# Mutating a nanobody against a mixed greasy and charged patch on a DUF424 family protein

The target is a DUF424 family protein from *Candidatus* Woesearchaeota archaeon, and the binder is a nanobody. The site poses a two-sided problem: exposed greasy side chains sit beside both acids and lysines, so a binder must cover the first while pairing charges correctly with the second. Structures and effects alike were computed from models and interface scores; nothing was measured in an experiment.

Target sequence: MIFVKEHIHNNRKLLAICDGNLIGKIFEEGDKILNVSKNFYHGEPMFEKDILKLIEDNILLNIVGDESIKFALKNELIDKKGIIRIKNIPHAMLL

Starting nanobody sequence: EVQLVESGGGVVQPGGSLRLSCVASRILTDDDTIAWYRQTPGNQRDWLATITYDGETMYADSVKGRFTVSRDNAKNTVYLQMNSLRPEDTALYYCRDVLSNYWGQGTLVTVSS

The two are predicted to dock like this:
């Protein structure tokens, strides 16, 4: 399931979009850390069609996990060149 | 934003059942996905179940198999059938359109002997 949590950052809407099985975990690789914190990522599961209805101009996205990244790529929300991996967990942002 | 009114809460014994109702202020359409949540004092609202206009559903693991969300589009109403109730199900229950920031007053469920 894809979890979505809405935030406001500098008067812009931000969606934290995350694979549910990753929430609350920390991944470390060398000096890189991916902290999938509950406070930032533990929203609610949403169907993809409803996630798309939250997307607006000037939105910020923070996306973690294989299912969530696949959804974002399929809908052209992110560029695959912007995907980084820590312990093979993909993370991308739309700024 | 759609306004939703929750009802059907009450006091039941452990193992009992309740059906909650969620009535919308306007006719719901295929853009309206409705979810149920609950909240205990001092905690955030917990997501429980979601239903699309077409009847697709998702459930939280804590309620799967005990709770059933359904909708009657002719009555503009969404239901939460709660079976095999436990003391930990005691909470204030809310329904919400997942695209909305509107929260109603909720309906109180108390599971107590």
């Amino acid at each position: 399931m894809i979890f979505v949590k809405e935030h406001i950052h500098n008067n812009r809407k931000l969606l934290a979009i995350c694979d549910g099985n990753l929430i609350g975990k920390i991944f470390e690789e060398g000096d890189k850390i991916l902290n999938v914190s509950k406070n930032f990522y533990h929203g609610e599961p949403m169907f993809e069609k409803d996630i798309l209805k939250l997307i607006e101009d000037n939105i910020l996205l923070n996306i973690v996990g294989d299912e969530s990244i696949k959804f974002a790529l399929k809908n052209e929300l992110i560029d695959k060149k912007g995907i980084i991996r820590i312990k093979n967990i993909p993370h991308a942002m739309l700024l | 934003e759609v306004q939703l009114v929750e009802s059907g809460g009450g006091v039941v014994q452990p193992g009992g059942s309740l059906r909650l109702s969620c009535v919308a202020s306007r006719i719901l359409t295929d853009d309206d996905t409705i979810a149920w949540y609950r909240q205990t004092p001092g905690n955030q609202r917990d997501w429980l179940a979601t239903i699309t206009y077409d009847g697709e559903t998702m459930y939280a693991d804590s309620v799967k198999g005990r709770f059933t969300v359904s909708r009657d589009n002719a009555k503009n109403t969404v239901y939460l059938q709660m079976n095999s109730l436990r003391p930990e199900d005691t909470a204030l229950y809310y329904c919400r359109d997942v695209l909305s920031n509107y929260w109603g007053q909720g309906t109180l469920v108390t599971v107590s002997s």

Residues are numbered sequentially along each chain, not by an antibody scheme. On the target, Met1, Pro45, Met46 and Phe47 form the greasy part, with Glu44, Lys49, Asp50, Lys53 and Leu54 around it. In the starting model, the binder's Thr50, Thr52, Glu56 and Met58 lay against Phe47, its Leu99 reached Asp50, Lys53 and Leu54, and its Asp31 and Arg96 formed salt bridges with Lys53 and Glu44. This was the first baseline.

## Glycine in place of Thr57, tyrosine in place of Val98

This design changed one residue in CDR2 and one in CDR3. The pair was predicted to be strongly deleterious, so the baseline stayed. Val98 had rested against the target's Asp50, while Thr57 only grazed Phe47. With both mutations, the model no longer placed either residue convincingly. Tyrosine's bulk may not have suited the space valine filled, but the two changes were not separated.

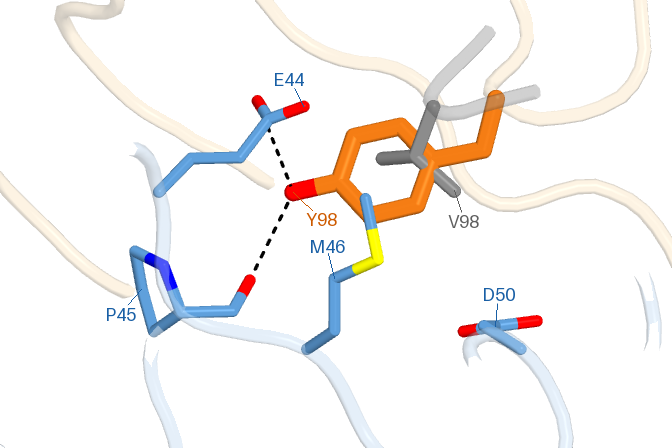
Close-up of tyrosine in place of Val98, with the target's Glu44, Pro45, Met46 and Asp50; the old side chain is gray, the new one orange and the target's residues blue. The close-ups each come from a single predicted structure, whose polar contacts are dashed; some don't hold up in repeat predictions, and the text doesn't count them.

## Glutamate in place of Asp54, arginine in place of Gly55

Both mutations fell in CDR2. The design scored above the baseline and replaced it. Neither original residue had a steady target contact. Glu54 now formed a salt bridge with the target's Lys49, whereas Arg55 touched nothing steadily. Glutamate keeps aspartate's negative charge on a longer side chain, which probably helped it reach the lysine, though the pair was scored together.

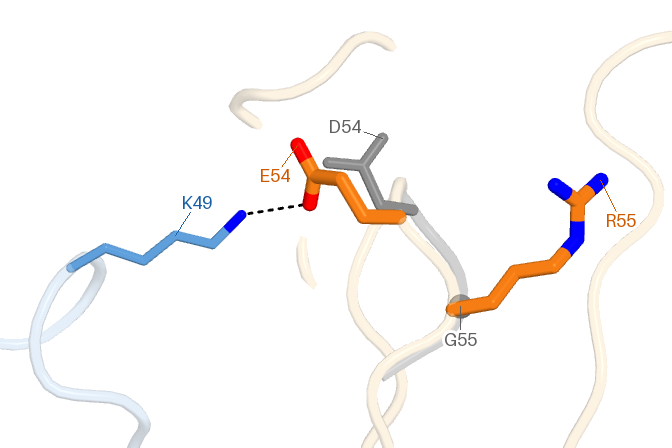
Close-up of glutamate in place of Asp54 and arginine in place of Gly55, with the target's Lys49.

## Serine in place of Thr52, glutamine in place of Ser100

Here a CDR2 and a CDR3 residue changed together. The modelled interaction got stronger, and this design became the new baseline. The contacts do not readily explain why: Ser52 kept Phe47 but lost Thr52's contact with Lys49, and Gln100, like Ser100, had no steady partner. Elsewhere, the binder's Trp47 gained contact with Met1 and lost it with Glu44, while Thr33 shifted its packing from Asp50 to Phe47.

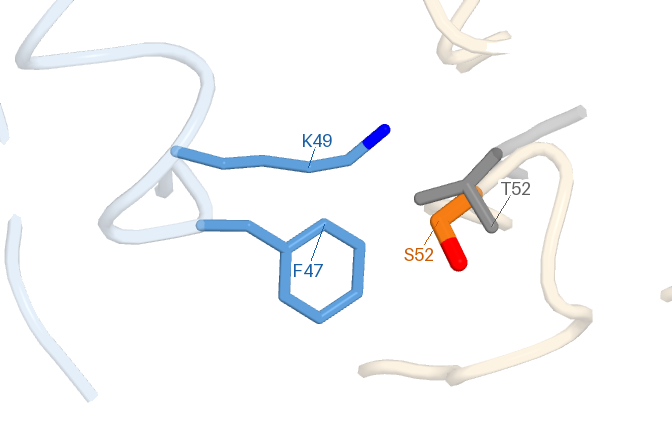
Close-up of serine in place of Thr52, with the target's Phe47 and Lys49.

## Arginine in place of Thr33, phenylalanine in place of Glu56

This design altered CDR1 and CDR2, and it was expected to be a far weaker binder. The baseline was kept. Thr33 had touched Phe47 and hydrogen-bonded to Asp50, and Glu56 had also lain against Phe47. Neither replacement was placed with confidence. Two much bulkier side chains may have been hard to fit here, but the result cannot be assigned to either one.

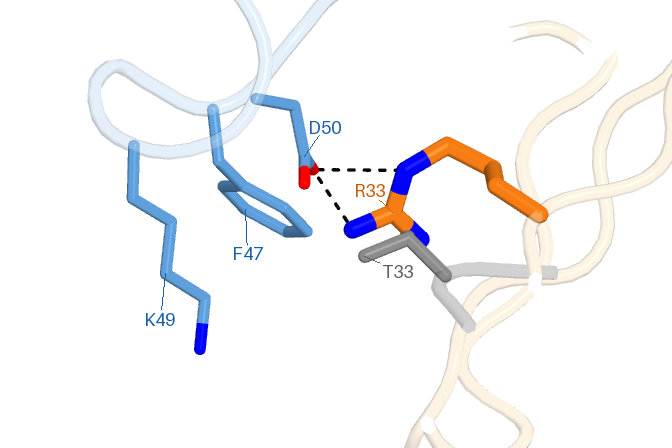
Close-up of arginine in place of Thr33, with the target's Phe47, Lys49 and Asp50.

## Valine in place of Thr50

A single CDR2 mutation was tried, and it scored below the baseline, which therefore stood. Val50 still covered the target's Phe47, as Thr50 had, and the binder's Tyr37 gained packing against Glu44. The one listed loss was Trp47's contact with Met1. That may have contributed, but the contacts give no firm explanation.

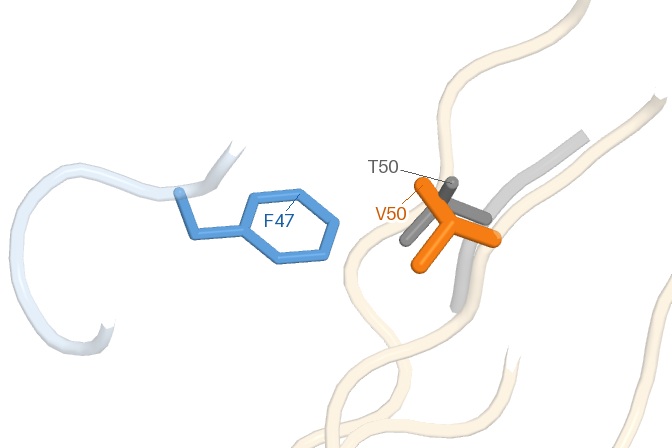
Close-up of valine in place of Thr50, with the target's Phe47.

## Arginine in place of Asp30, histidine in place of Leu99

With one mutation in CDR1 and one in CDR3, the modelled interaction got weaker, and the design was not carried forward. Arg30 kept the backbone hydrogen bond to Lys49 that Asp30 had made. His99 gained a hydrogen bond to Asp50 but lost Leu99's contact with Leu54. Exchanging a greasy side chain for a more polar one may have cost more than the new bond returned, although Arg30 could also have played a part.

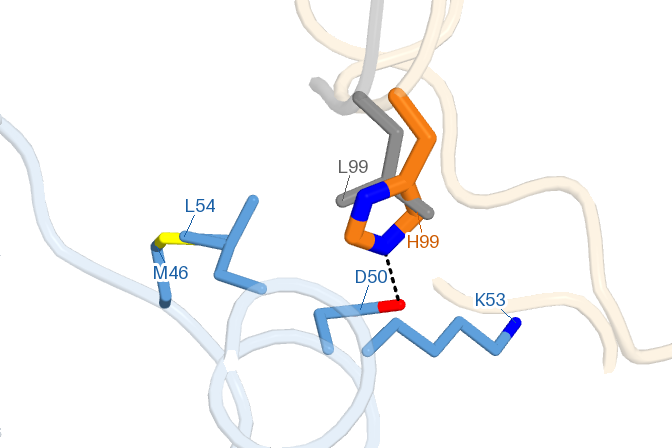
Close-up of histidine in place of Leu99, with the target's Met46, Asp50, Lys53 and Leu54.

## Tyrosine in place of Met58

This CDR2 mutation was predicted to be deleterious, leaving the baseline unchanged. Met58 had spanned the greasy patch, touching Met1, Pro45, Met46 and Phe47. Tyr58 held on to only Met1 and Phe47. The flexible methionine probably suits this uneven surface better than a rigid aromatic ring does.

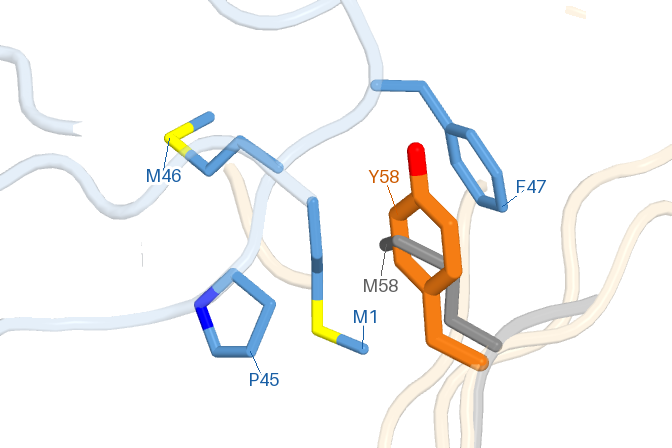
Close-up of tyrosine in place of Met58, with the target's Met1, Pro45, Met46 and Phe47.

## Proline in place of Thr50

Position 50 was mutated again, this time to proline. The effect was predicted to be neutral, and the baseline was retained. Pro50 still covered Phe47, Tyr37 gained packing against Glu44, and Trp47 added a contact with the target's Phe3. Since proline, like valine, lacks threonine's hydroxyl, losing that group is unlikely to explain valine's poorer result by itself.

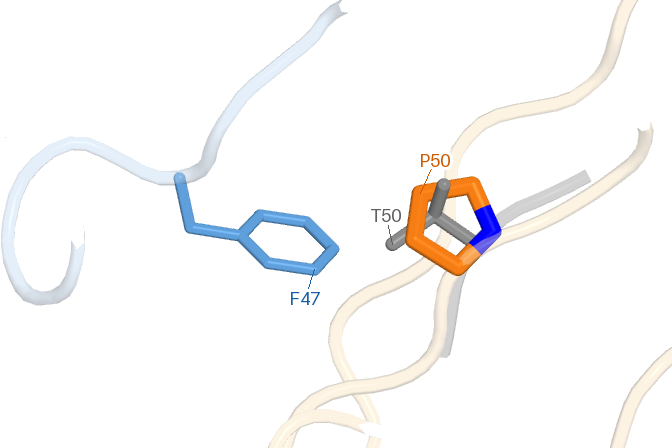
Close-up of proline in place of Thr50, with the target's Phe47.

## Isoleucine in place of Thr33, alanine in place of Val98

Changing CDR1 and CDR3 together gave a design that scored far below the baseline, which stayed in place. Ile33 lost the hydrogen bond to Asp50 and the contact with Phe47, and Ala98 made only marginal contact with the target. The salt bridge between the binder's Asp31 and Lys53 also vanished, though Glu56 gained one with Lys49. Alanine may be too small to fill valine's place, but the pair leaves the blame shared.

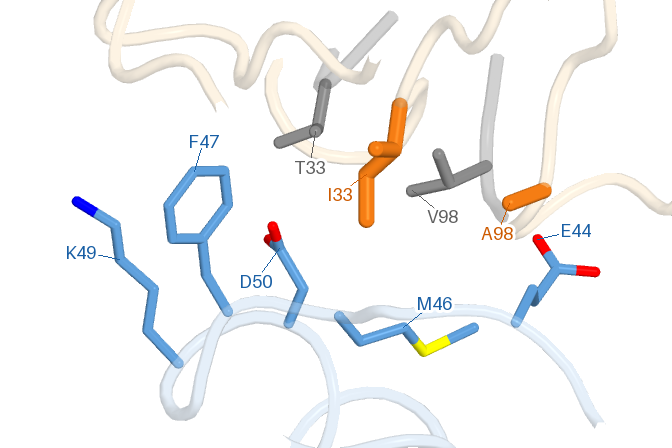
Close-up of isoleucine in place of Thr33 and alanine in place of Val98, with the target's Glu44, Met46, Phe47, Lys49 and Asp50.

## Aspartate in place of Ser52, alanine in place of Glu54

These two CDR2 mutations moved a negative charge from one position to the other. The result was expected to be a weaker binder, so the baseline remained. Asp52 touched both Phe47 and Lys49, but Ala54 lost the salt bridge that Glu54 had made with Lys49. An uncharged alanine cannot replace that pairing, and contact from Asp52 apparently did not make up for it.

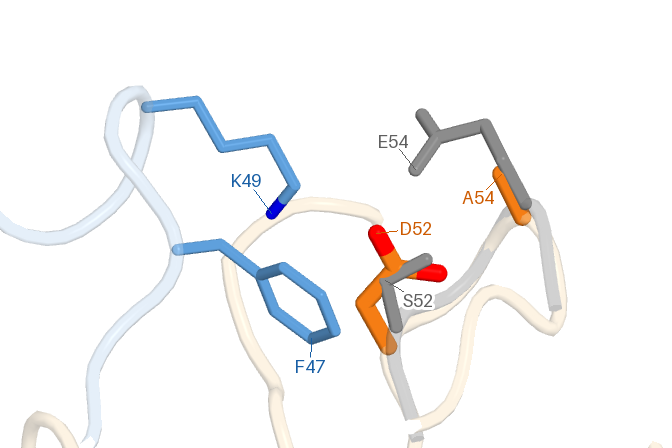
Close-up of aspartate in place of Ser52 and alanine in place of Glu54, with the target's Phe47 and Lys49.

## Lysine in place of Asn101

This lone CDR3 mutation was predicted to be beneficial, and the design became the new baseline. Asn101 had no steady target contact, whereas Lys101 formed a salt bridge with the target's Glu6. The binder's Tyr37, Arg96 and Val98 also gained packing against Glu44. Placing a positive charge opposite an acid is the likeliest source of the gain.

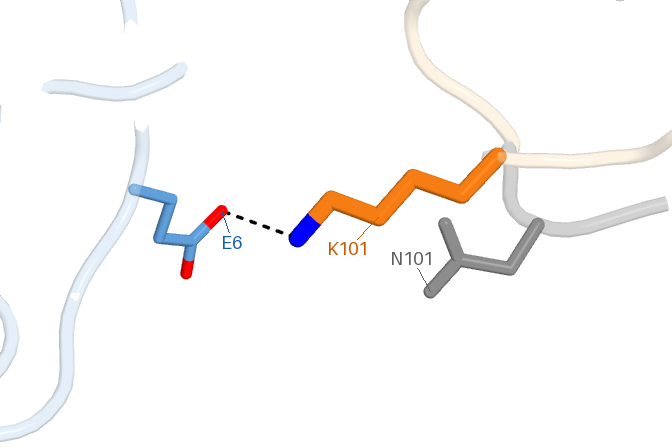
Close-up of lysine in place of Asn101, with the target's Glu6.

## Alanine in place of Tyr59, arginine in place of Val98

One CDR2 and one CDR3 residue changed, and the modelled interaction became much weaker. The baseline was not replaced. Tyr59 had only skimmed Met1, and Ala59 had no steady contact. Arg98 kept Met46 and met Asp50 but lost Val98's contact with Glu44, while Arg96 lost its packing there too. A long charged side chain may fit poorly where a compact greasy one had been, though this pair could not isolate it.

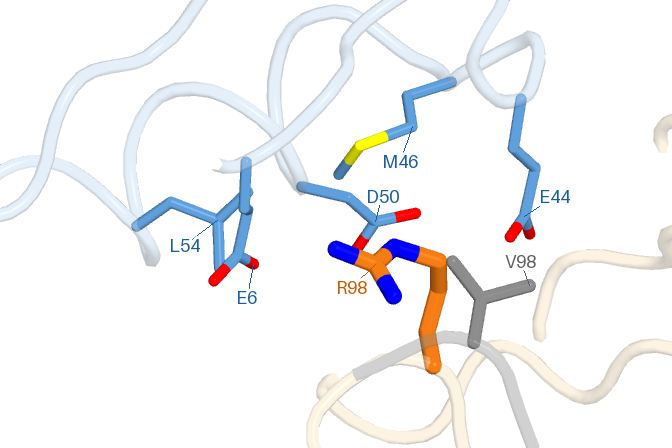
Close-up of arginine in place of Val98, with the target's Glu6, Glu44, Met46, Asp50 and Leu54.

## Leucine in place of Arg55

For this CDR2 mutation, the predicted effect was neutral, and the baseline carried on. Neither Arg55 nor Leu55 had a steady target contact, which fits the lack of change. Glu54 merely added packing against Lys49.

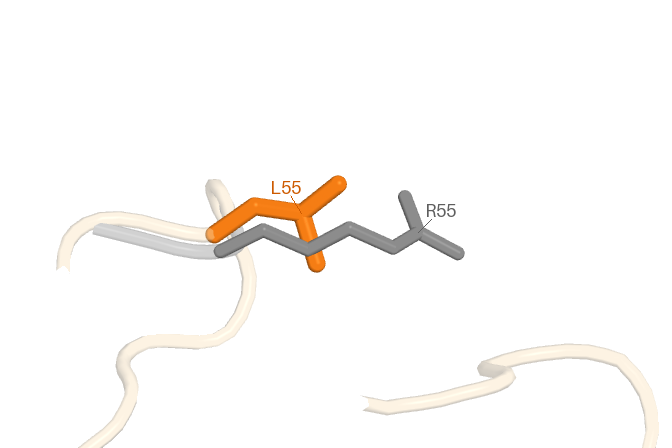
Close-up of leucine in place of Arg55, where no target residue is close enough to be drawn.

## Isoleucine in place of Ala35, asparagine in place of Glu56

This design paired a CDR1 mutation with one in CDR2. It scored below the baseline and was set aside. Ile35 came no closer to Glu44 than Ala35 had, and Asn56 still covered Phe47. However, the binder's Tyr37, Arg96 and Val98 all lost packing against Glu44. The added bulk of isoleucine may have disturbed these neighbors, but the contribution of Asn56 is unknown.

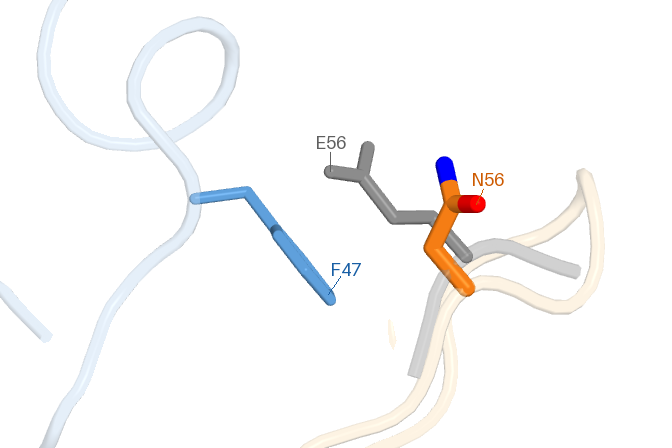
Close-up of asparagine in place of Glu56, with the target's Phe47.

## Alanine in place of Leu99

Tested alone, this CDR3 mutation was predicted to be strongly deleterious, and the baseline held. Leu99 had touched Asp50, Lys53 and Leu54; Ala99 kept only Lys53. The smaller side chain probably leaves much of that surface uncovered.

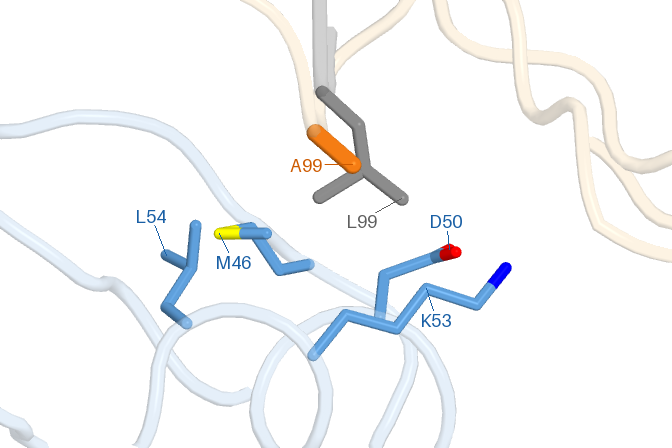
Close-up of alanine in place of Leu99, with the target's Met46, Asp50, Lys53 and Leu54.

## Arginine in place of Val98

Arginine returned to position 98, now with Tyr59 intact. This design, too, scored far below the baseline, which stayed. Arg98 kept Val98's contacts with Glu44 and Met46 and even gained a salt bridge with Glu44. Yet Arg96 lost its packing against that same glutamate, and Trp47 lost Met1. The new charge pair evidently did not offset the cost of replacing valine, and the contacts alone do not account for so large a drop.

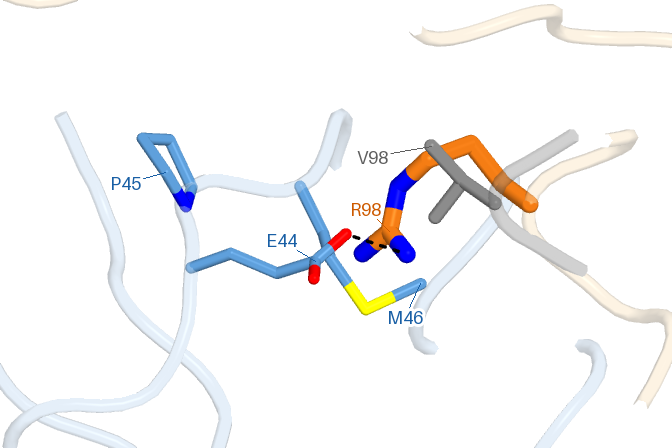
Close-up of arginine in place of Val98, with the target's Glu44, Pro45 and Met46.

## Leucine in place of Thr33

This CDR1 mutation left the modelled interaction about as strong as before, so the baseline was kept. Leu33 gave up the hydrogen bond to Asp50 but touched Met46, Phe47 and Asp50. Asp31 lost its salt bridge with Lys53, while Glu56 gained one with Lys49. Greasy contact may have compensated for the lost polar ones.

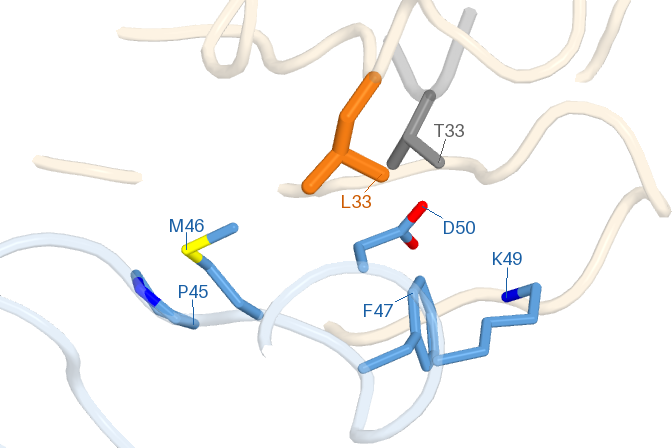
Close-up of leucine in place of Thr33, with the target's Pro45, Met46, Phe47, Lys49 and Asp50.

## The best design

The best design was the baseline set by lysine in place of Asn101. It also carried Glu54, Arg55, Ser52 and Gln100, and it was predicted to be a far stronger binder than the starting nanobody.

Final nanobody sequence: EVQLVESGGGVVQPGGSLRLSCVASRILTDDDTIAWYRQTPGNQRDWLATISYERETMYADSVKGRFTVSRDNAKNTVYLQMNSLRPEDTALYYCRDVLQKYWGQGTLVTVSS

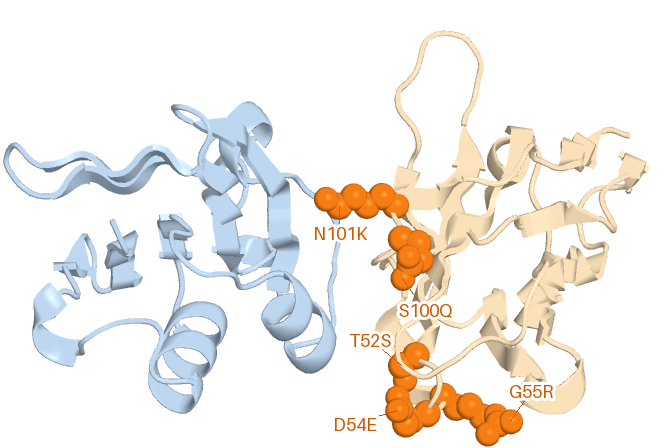
The whole final complex, with the target pale blue, the binder pale orange and the side chains that differ from the start shown as orange spheres.

## What this target wants from a binder

The predictions favor greasy side chains of the right size at the center. Leucine at position 99 has the clearest support, since alanine alone was much worse; histidine also lost ground, though alongside another mutation. Valine suits position 98: arginine alone was sharply worse, and tyrosine and alanine each failed within a pair. Methionine at 58 covers the target's Met1, Pro45, Met46 and Phe47 better than tyrosine.

Around that center, charges should face their opposites. Lysine at 101 opposite the target's Glu6 is the best-isolated gain. Glutamate at 54 opposite Lys49 is also favored, but it was only ever tested in pairs. Asp31 and Arg96, which pair with Lys53 and Glu44, are worth keeping, although neither was mutated directly.

Some positions look more tolerant. Threonine and proline scored alike at 50, where valine was worse; threonine and leucine scored alike at 33; and arginine and leucine were interchangeable at 55, away from the target. Serine at 52 and glutamine at 100 arrived together, so their separate value remains open.

The main things to avoid are shrinking Leu99, putting arginine at 98 and assuming that a new salt bridge will repay the loss of a well-fitted greasy contact.